User: The target is a kinesin light chain from Rotaria sp. Silwood1.

Target sequence: MKINELVGDNSTYYNLTELMYCIGDYDTSEKYFNQYLEMDINEYETVLCYASLKNQMAAIKELTRLMNNTLLNENENCDIYINKAQVNITNKRDDLAILNYTKELTIQKRQLPEDHPNIARTLFSMGHCYVTLKQYEQGEKLMQEALQIRRKSLPGNHHDFALTYSSLGSLYKIIMKSELALEYFLKVREIHLASGEPDLPDLLITERGIRMLQASDYRVSSPSLK

Starting binder: SVAREAARESFRLARRLARARSRRARARIAKEILEFIIEVFFRALDVGDPRDLRIYVATLAFSQRVLARYLAQERRRRRRR

Backbone model:
């Protein structure tokens, strides 16, 4: 039995739950379901549960659509709930990631030098979570802190600088600080052009960002992305 | 627990759907199951205890399976017409 089958929808007791339900033995179905719920859960299974919530959101949206086609006239309330759930799933995942990164950062600061690259990676990842949550000031602070650590520990053309500058450029574009956004995207381009082996997809994305920021019809990208 | 009560409610709803004899009663109960799924989904987003999270996720999976089966049965019935 694979571990995914024991934890997720494919576990032996859960599969028996669905089987007994399908053949009409509802009492035995519930017995197997309760046995599934009594099994121990570990950290890996907890991560799979959160991943499952994302998949279940998609399933709920599809079930709502199919129910509306069958029943008529109930679509508005269900759509409102689904839209609220999408926002909550995104926020909850990133909130939990921030909690875990905070714990990791605490351990890192006790065990590692202040300028260690792992600290910068953790700060950078936390910054992305705050940006997804639309907490832009906190995200900026963390990304700038990560940038300062990376300046102390990496050569100036290192790939992590390109990632850091690209992320800051995107953030400043979202919050309508176009001059800062352009400054950071130009730094990304400079790193790629100085490289003997530039990351062509990232360079193309960067060039698109520069063109958009220089155009008179520029619009803030949709931060409603999540 | 509140999570265990949700699990029990999912089975009560499934049994009610199975016992319903008219198409109208089945449709009403199916709508109740969808509303239940959405409510449990919101509870799962707010839970901190990993055991309760697993209970809610499993409850959602089962209730969605019950509703999907209902819809498949309704789709077959409509095609025969």
């Amino acid at each position: 039995m694979k571990i995914n089958e024991l934890v997720g929808d494919n576990s032996t007791y859960y599969n028996l739950t669905e089987l007994m339900y399908c053949i009409g033995d509802y009492d035995t179905s519930e017995k197997y379901f309760n046995q599934y719920l009594e099994m121990d859960i570990n950290e890996y299974e907890t991560v799979l549960c959160y991943a499952s919530l994302k998949n279940q959101m998609a399933a709920i949206k599809e079930l709502t659509r199919l129910m509306n086609n069958t029943l008529l006239n109930e679509n508005e309330n269900c759509d409102i709930y689904i839209n609220k759930a999408q926002v909550n799933i995104t926020n909850k995942r990133d909130d939990l990631a921030i909690l875990n990164y905070t714990k990791e950062l605490t351990i890192q600061k006790r065990q590692l030098p202040e300028d260690h690259p792992n600290i910068a990676r953790t700060l950078f990842s936390m910054g992305h979570c705050y940006v997804t949550l639309k907490q832009y000031e906190q995200g900026e602070k963390l990304m700038q802190e990560a940038l300062q650590i990376r300046r102390k520990s990496l050569p100036g053309n290192h790939h992590d600088f390109a990632l850091t500058y690209s992320s800051l450029g995107s953030l400043y574009k979202i919050i309508m600080k176009s001059e800062l956004a352009l400054e950071y995207f130009l730094k990304v381009r400079e790193i790629h052009l100085a490289s003997g082996e530039p990351d062509l997809p990232d360079l193309l994305i960067t060039e698109r960002g520069i063109r958009m920021l220089q155009a008179s019809d520029y619009r803030v990208s949709s931060p409603s992305l999540k | 627990s509140v999570a265990r009560e949700a699990a029990r409610e999912s089975f009560r709803l499934a049994r009610r759907l199975a016992r319903a004899r008219s198409r109208r009663a089945r449709a009403r109960i199916a709508k109740e199951i969808l509303e239940f799924i959405i409510e449990v989904f919101f509870r799962a987003l707010d839970v901190g205890d990993p055991r309760d999270l697993r209970i809610y996720v499993a409850t959602l999976a089962f209730s969605q399976r019950v509703l999907a089966r209902y819809l498949a049965q309704e789709r077959r019935r409509r095609r025969r017409r």

Model: Every structure and outcome here comes from a prediction model, not from binding measurements.

User: The first mutant changes binder alanine 14 to arginine, phenylalanine 42 to valine, valine 47 to glutamate and arginine 51 to lysine. Phe42 has no stable contact; the others graze target Tyr21, Tyr50 and the Leu37–Ile41 stretch, respectively. What happens?

Model: Predicted binding is weaker, so the starting design remains the baseline. Arg14 settles against target Tyr21, while binder Arg69 loses that ring and Arg4 and Ala44 also lose packing. No single substitution can be blamed.

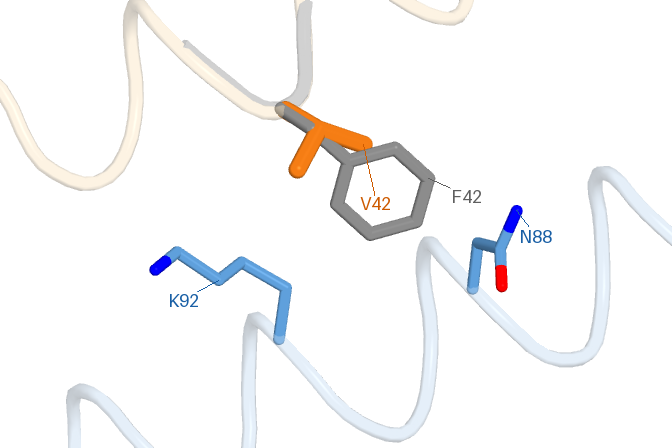
Phenylalanine 42 to valine near target Asn88 and Lys92, with the old binder overlaid on the new pose (old side chain gray, new orange, target blue). Throughout, dashed lines are the polar contacts of just the one model drawn; a bond that most other predictions lack is treated as absent in the text.

User: In binder helix 1, Arg15 packs on target Tyr26, hydrogen-bonds to its backbone and forms salt bridges with Asp27 and Glu30. What about arginine 15 to serine?

Model: Computed binding goes down. Serine only brushes target Tyr26, and is probably too short and lacks the charge to hold the acidic patch.

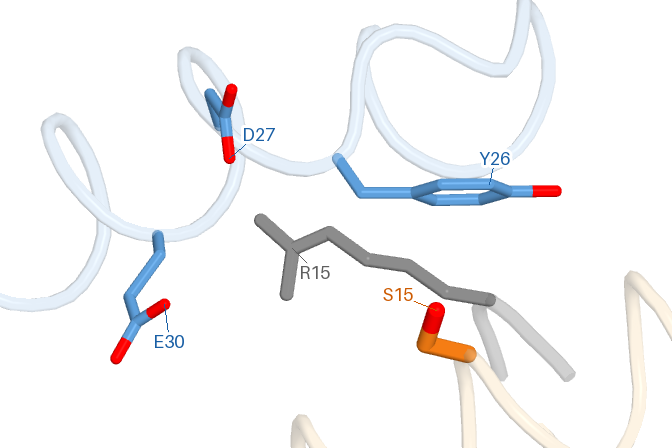
Arginine 15 to serine, with target Tyr26, Asp27 and Glu30.

User: Nearby, binder Phe11 lies against target Ser29, Glu30 and Phe33. And phenylalanine 11 to isoleucine?

Model: The substitution is predicted to be damaging. Isoleucine keeps target Glu30 and Phe33 but loses Ser29, suggesting that a shorter, branched side chain covers this surface poorly.

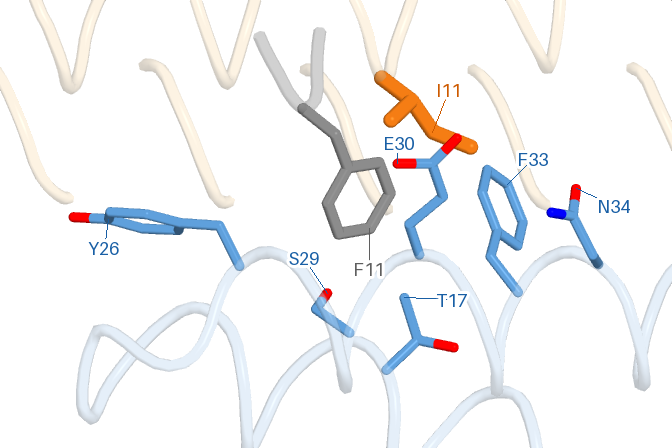
Phenylalanine 11 to isoleucine, with target Ser29, Glu30 and Phe33.

User: Back at the binder residue engaging target Tyr26, Asp27 and Glu30, how does arginine 15 to valine fare?

Model: It is less likely to bind, by the model, and the baseline stands. Valine packs on target Tyr26 but, like serine, makes no salt bridges, so packing alone seems insufficient.

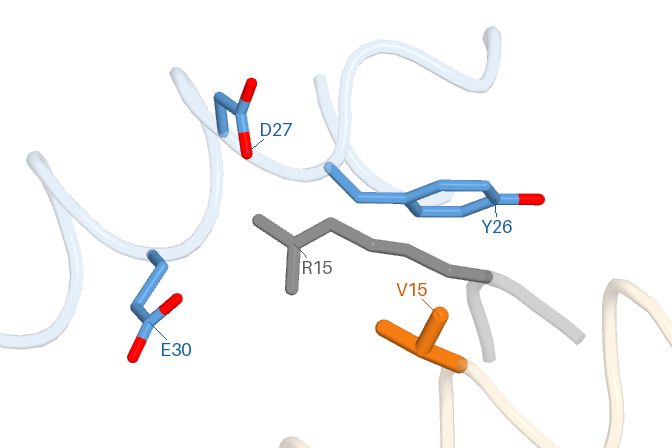
Arginine 15 to valine, with target Tyr26, Asp27 and Glu30.

User: Next, in binder helix 3, come arginine 54 to lysine and leucine 71 to phenylalanine. Arg54 touches target Tyr36, Leu37, Ile41, Cys49 and the Met39 backbone; Leu71 touches Leu66 and Met67.

Model: Predicted binding is stronger, and this becomes the baseline. Lys54 gives up target Leu37 and Cys49 but hydrogen-bonds to the backbone of both Tyr36 and Met39. Phe71 extends its packing to target Leu63 and Thr70. Either the added hydrogen bond or the broader nonpolar cover could be responsible.

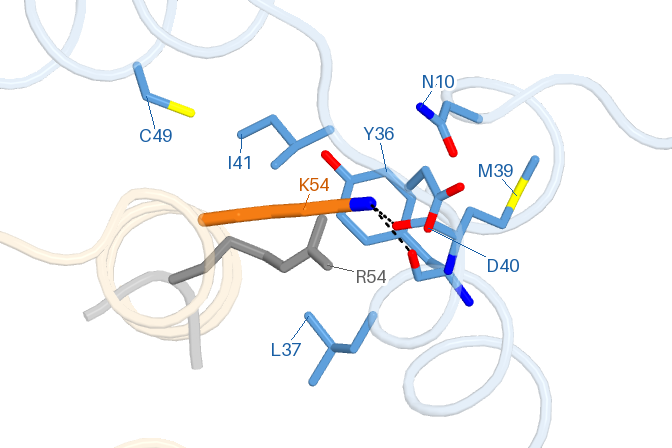
Arginine 54 to lysine, with target Tyr36, Leu37, Met39, Ile41 and Cys49.

User: Now take binder alanine 18 to valine, arginine 43 to glutamine, lysine 54 to methionine and alanine 58 to tyrosine. Ala18 touches target Tyr26, Arg43 nothing consistently, Lys54 the Tyr36 and Met39 backbone, and Ala58 Phe33 and Tyr36.

Model: Computed binding goes down sharply, so none is kept. Met54 packs on target Leu37, Ile41 and Cys49, but its side chain cannot donate hydrogen bonds. Tyr58 hydrogen-bonds to target Tyr36, yet may crowd a space suited to alanine. Their effects cannot be separated from the rest.

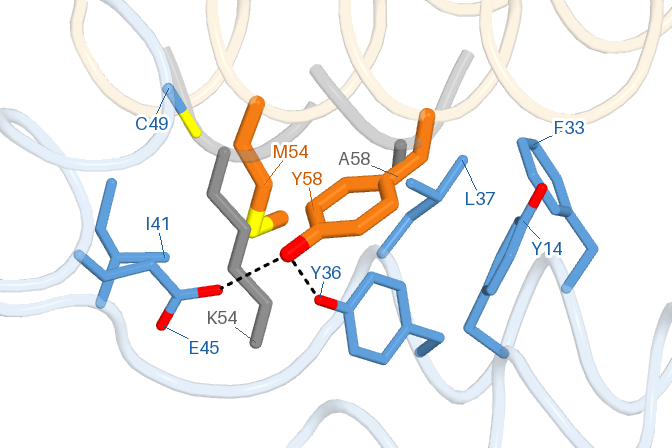
Lysine 54 to methionine and alanine 58 to tyrosine, with target Phe33, Tyr36, Leu37 and Ile41.

User: What of binder isoleucine 37 to phenylalanine with glutamine 64 to leucine? Ile37, in helix 2, rests on target Ile60; Gln64, in helix 3, hydrogen-bonds to Gln56 and touches Leu63.

Model: The pair is predicted to be tolerated, leaving the baseline unchanged. Phe37 adds target Gln56, while Leu64 trades the hydrogen bond for packing on Ala59. Gains and losses may cancel.

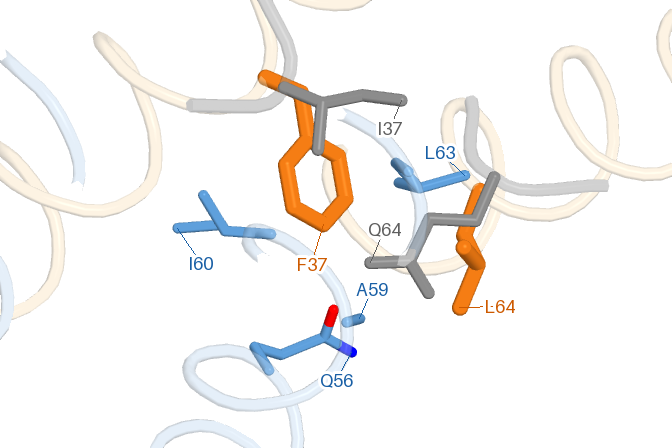
Glutamine 64 to leucine and isoleucine 37 to phenylalanine, with target Gln56, Ala59, Ile60 and Leu63.

User: In binder helix 2, Phe42 now touches target Asn88, and Asp46 grazes Lys92. What follows from phenylalanine 42 to aspartate and aspartate 46 to glutamine?

Model: Predicted binding is about the same, and neither is adopted. Asp42 forms a salt bridge with target Lys92 while Gln46 has no lasting contact, perhaps just relocating a charge at the interface's edge.

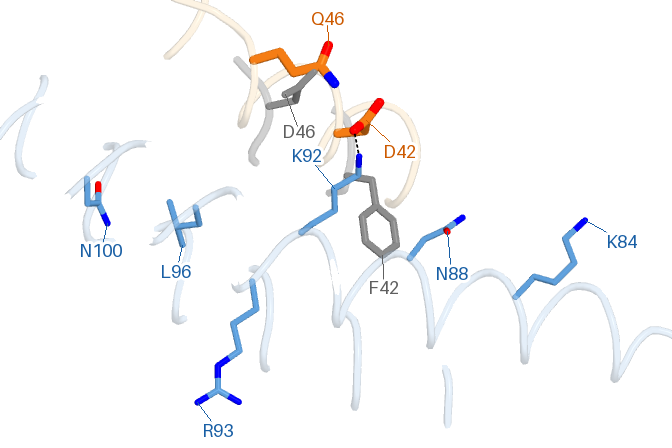
Phenylalanine 42 to aspartate and aspartate 46 to glutamine, with target Asn88 and Lys92.

User: Binder Gln64 still contacts target Gln56 and Leu63. How about glutamine 64 to isoleucine alone?

Model: This is predicted to be advantageous and joins the baseline. Isoleucine loses the hydrogen bond but packs on target Gln56, Ala59 and Leu63. Shape probably matters alongside hydrophobicity: leucine missed Gln56 and brought no gain, though it came with another substitution.

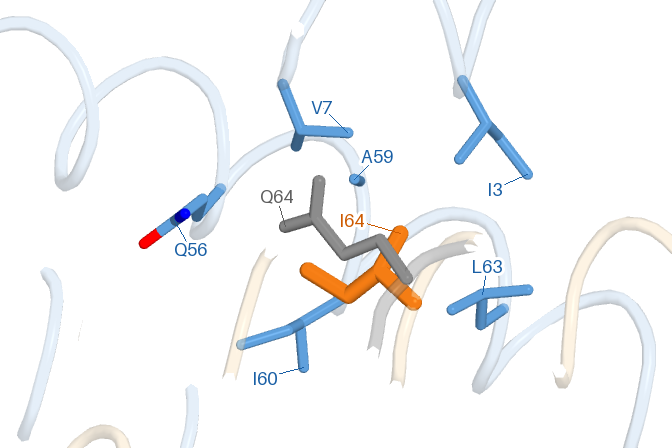
Glutamine 64 to isoleucine, with target Gln56, Ala59 and Leu63.

User: Consider binder phenylalanine 11 to methionine and alanine 18 to glycine. Phe11 covers target Ser29, Glu30 and Phe33, and Ala18 touches Tyr26.

Model: Computed binding holds level, as does the baseline. Met11 retains the ring's partners, plausibly because it reaches farther than isoleucine. Gly18 makes a backbone hydrogen bond to target Tyr26.

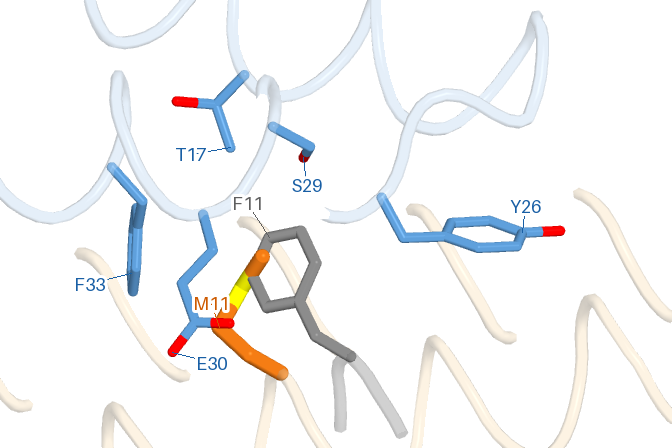
Phenylalanine 11 to methionine, with target Ser29, Glu30 and Phe33.

User: And binder alanine 18 to glycine with isoleucine 55 to threonine? These positions pack on target Tyr26 and Leu37, respectively.

Model: The mutant is about as likely to bind, by the model, and is not carried forward. Gly18 hardly reaches target Tyr26 here. Thr55, branched like isoleucine, still meets Leu37, so a smaller side chain apparently suffices.

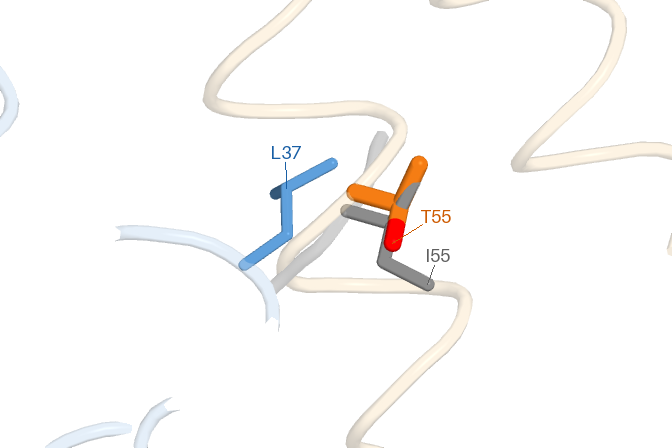
Isoleucine 55 to threonine, with target Leu37.

User: Early in binder helix 3, Arg51 forms a salt bridge with target Asp40. What does arginine 51 to glutamine do?

Model: Predicted binding barely moves, so the baseline keeps arginine. Glutamine hydrogen-bonds to the backbone of target Leu37, Met39 and Ile41, possibly compensating for the lost charge pair.

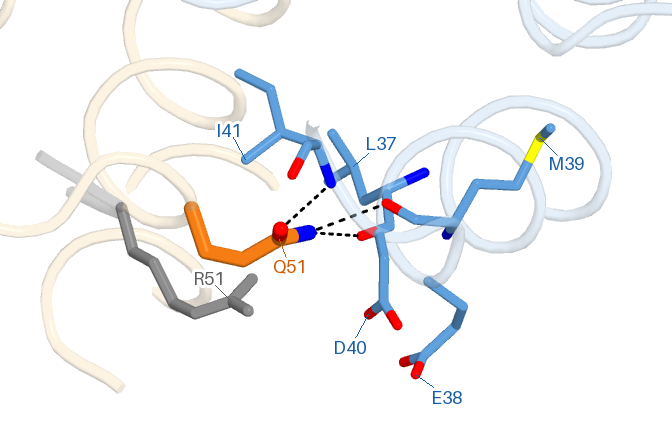
Arginine 51 to glutamine, with target Leu37, Met39, Asp40 and Ile41.

User: Suppose arginine 51 to glutamine, at target Asp40, comes with phenylalanine 41 to glycine. Binder Phe41, in helix 2, packs on target Leu53, Met57, Ile60 and Ile89.

Model: Together they are predicted to be tolerated, without replacing the baseline. Gln51 repeats its backbone bonds, Gly41 just skims target Met57, and the binder shifts, bringing its Leu45 onto target Leu53. That may offset the missing ring, though the contacts don't fully explain the result.

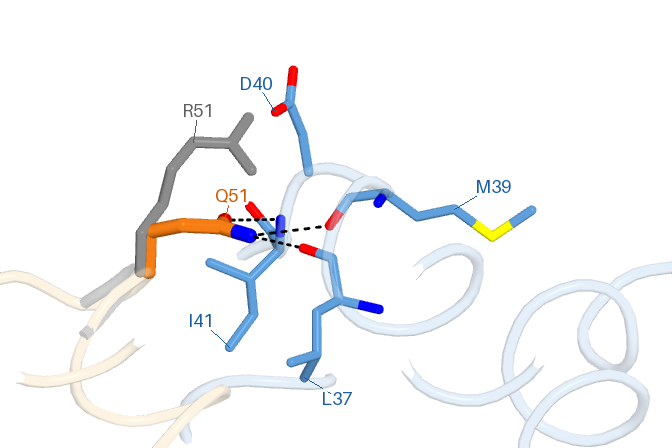
Arginine 51 to glutamine beside target Leu37, Met39, Asp40 and Ile41, with the old binder overlaid on the new pose.

User: Another mutant combines binder alanine 27 to leucine, arginine 51 to glutamine, isoleucine 55 to threonine and arginine 65 to lysine. Ala27, in helix 2, grazes target Leu71 and Leu72; Arg51 pairs with Asp40, Ile55 touches Leu37, and Arg65 pairs with Glu18.

Model: Computed binding goes up, and all four enter the baseline. Leu27 packs on target Leu71 and Glu74, and binder Arg23 gains a salt bridge to Glu74. Gln51 again bonds to the target backbone, while Thr55 and Lys65 keep their predecessors' partners. The new contacts around Leu27 are a plausible cause, but no mutant isolates it.

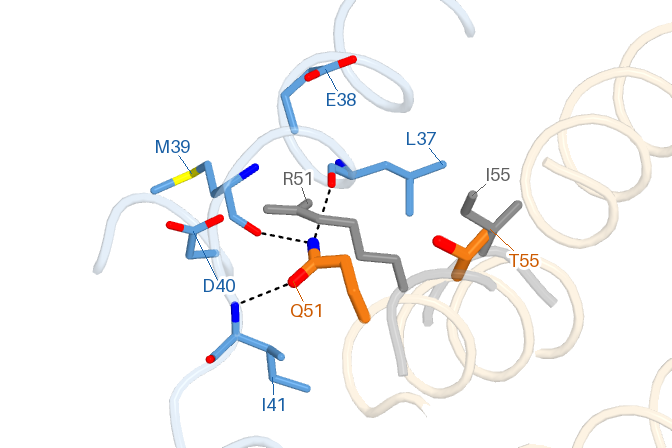
Arginine 51 to glutamine and isoleucine 55 to threonine, with target Leu37, Met39, Asp40 and Ile41.

User: What about binder leucine 27 to phenylalanine and arginine 69 to isoleucine? Leu27 touches target Leu71 and Glu74; Arg69 packs on Tyr21 and Cys22 and hydrogen-bonds to their backbone.

Model: Predicted binding is similar, so the baseline stays. Phe27 covers target Met67, Thr70 and Leu71, Ile69 retains only Tyr21, and binder Arg23 loses its salt bridge. Nonpolar packing may balance the lost polar contacts.

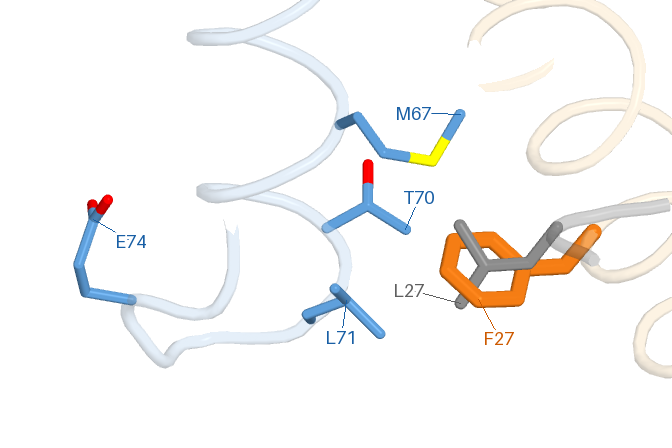
Leucine 27 to phenylalanine, with target Met67, Thr70, Leu71 and Glu74.

User: Now take binder arginine 8 to asparagine, alanine 30 to methionine, valine 57 to histidine and phenylalanine 62 to serine. Arg8 and Ala30 graze target Glu30 and Met67, respectively. In helix 3, Val57 packs on target Cys49 and Leu53, and Phe62 on Thr17 and Tyr21.

Model: This mutant is far less likely to bind, by the model. Asn8 and Met30 remain marginal. His57 hydrogen-bonds to target Ser52 and Gln56 but loses Leu53, and Ser62 scarcely reaches Tyr21. Lost nonpolar packing mid-helix is the likely cause, though no substitution is isolated.

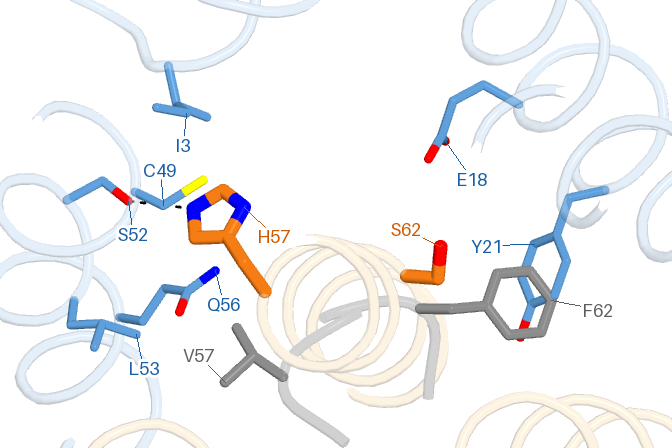
Valine 57 to histidine and phenylalanine 62 to serine, with target Tyr21, Cys49, Ser52, Leu53 and Gln56.

User: Which design is best overall, and what does this target want?

Model: The best carries Leu27, Gln51, Lys54, Thr55, Ile64, Lys65 and Phe71. Its predicted binding is much stronger than the starting design's, with a confidently modelled interface.

Final binder: SVAREAARESFRLARRLARARSRRARLRIAKEILEFIIEVFFRALDVGDPQDLKTYVATLAFSIKVLARYFAQERRRRRRR

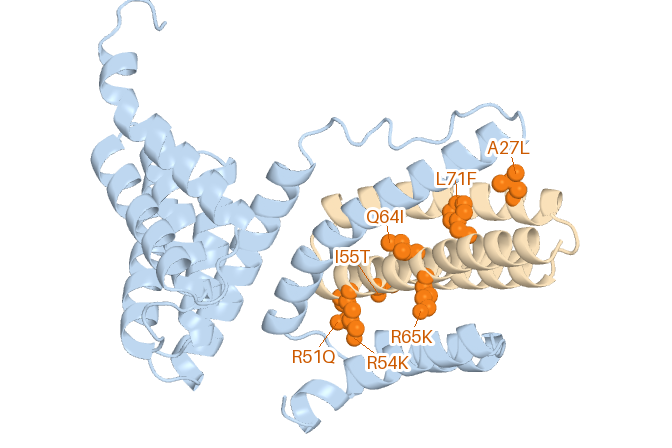
The final complex, with the target pale blue, the binder pale orange and side chains that differ from the start as orange spheres.

The clearest preferences in the predictions are for arginine at binder position 15, facing target Asp27 and Glu30; phenylalanine or methionine at 11, across Ser29 to Phe33; and isoleucine at 64, against Gln56, Ala59 and Leu63. Grouped substitutions also favor lysine at binder 54 for the target's Tyr36 and Met39 backbone, and sizeable nonpolar residues at 27 and 71 along the target's Leu63–Leu71 stretch. Binder positions 42, 46, 51 and 55 appear permissive.

The predictions disfavor short, uncharged residues at binder position 15 and isoleucine at 11. More tentatively, they favor keeping binder Val57, Ala58 and Phe62, and avoiding methionine at 54, bulk at 58 and polar replacements at 57 and 62.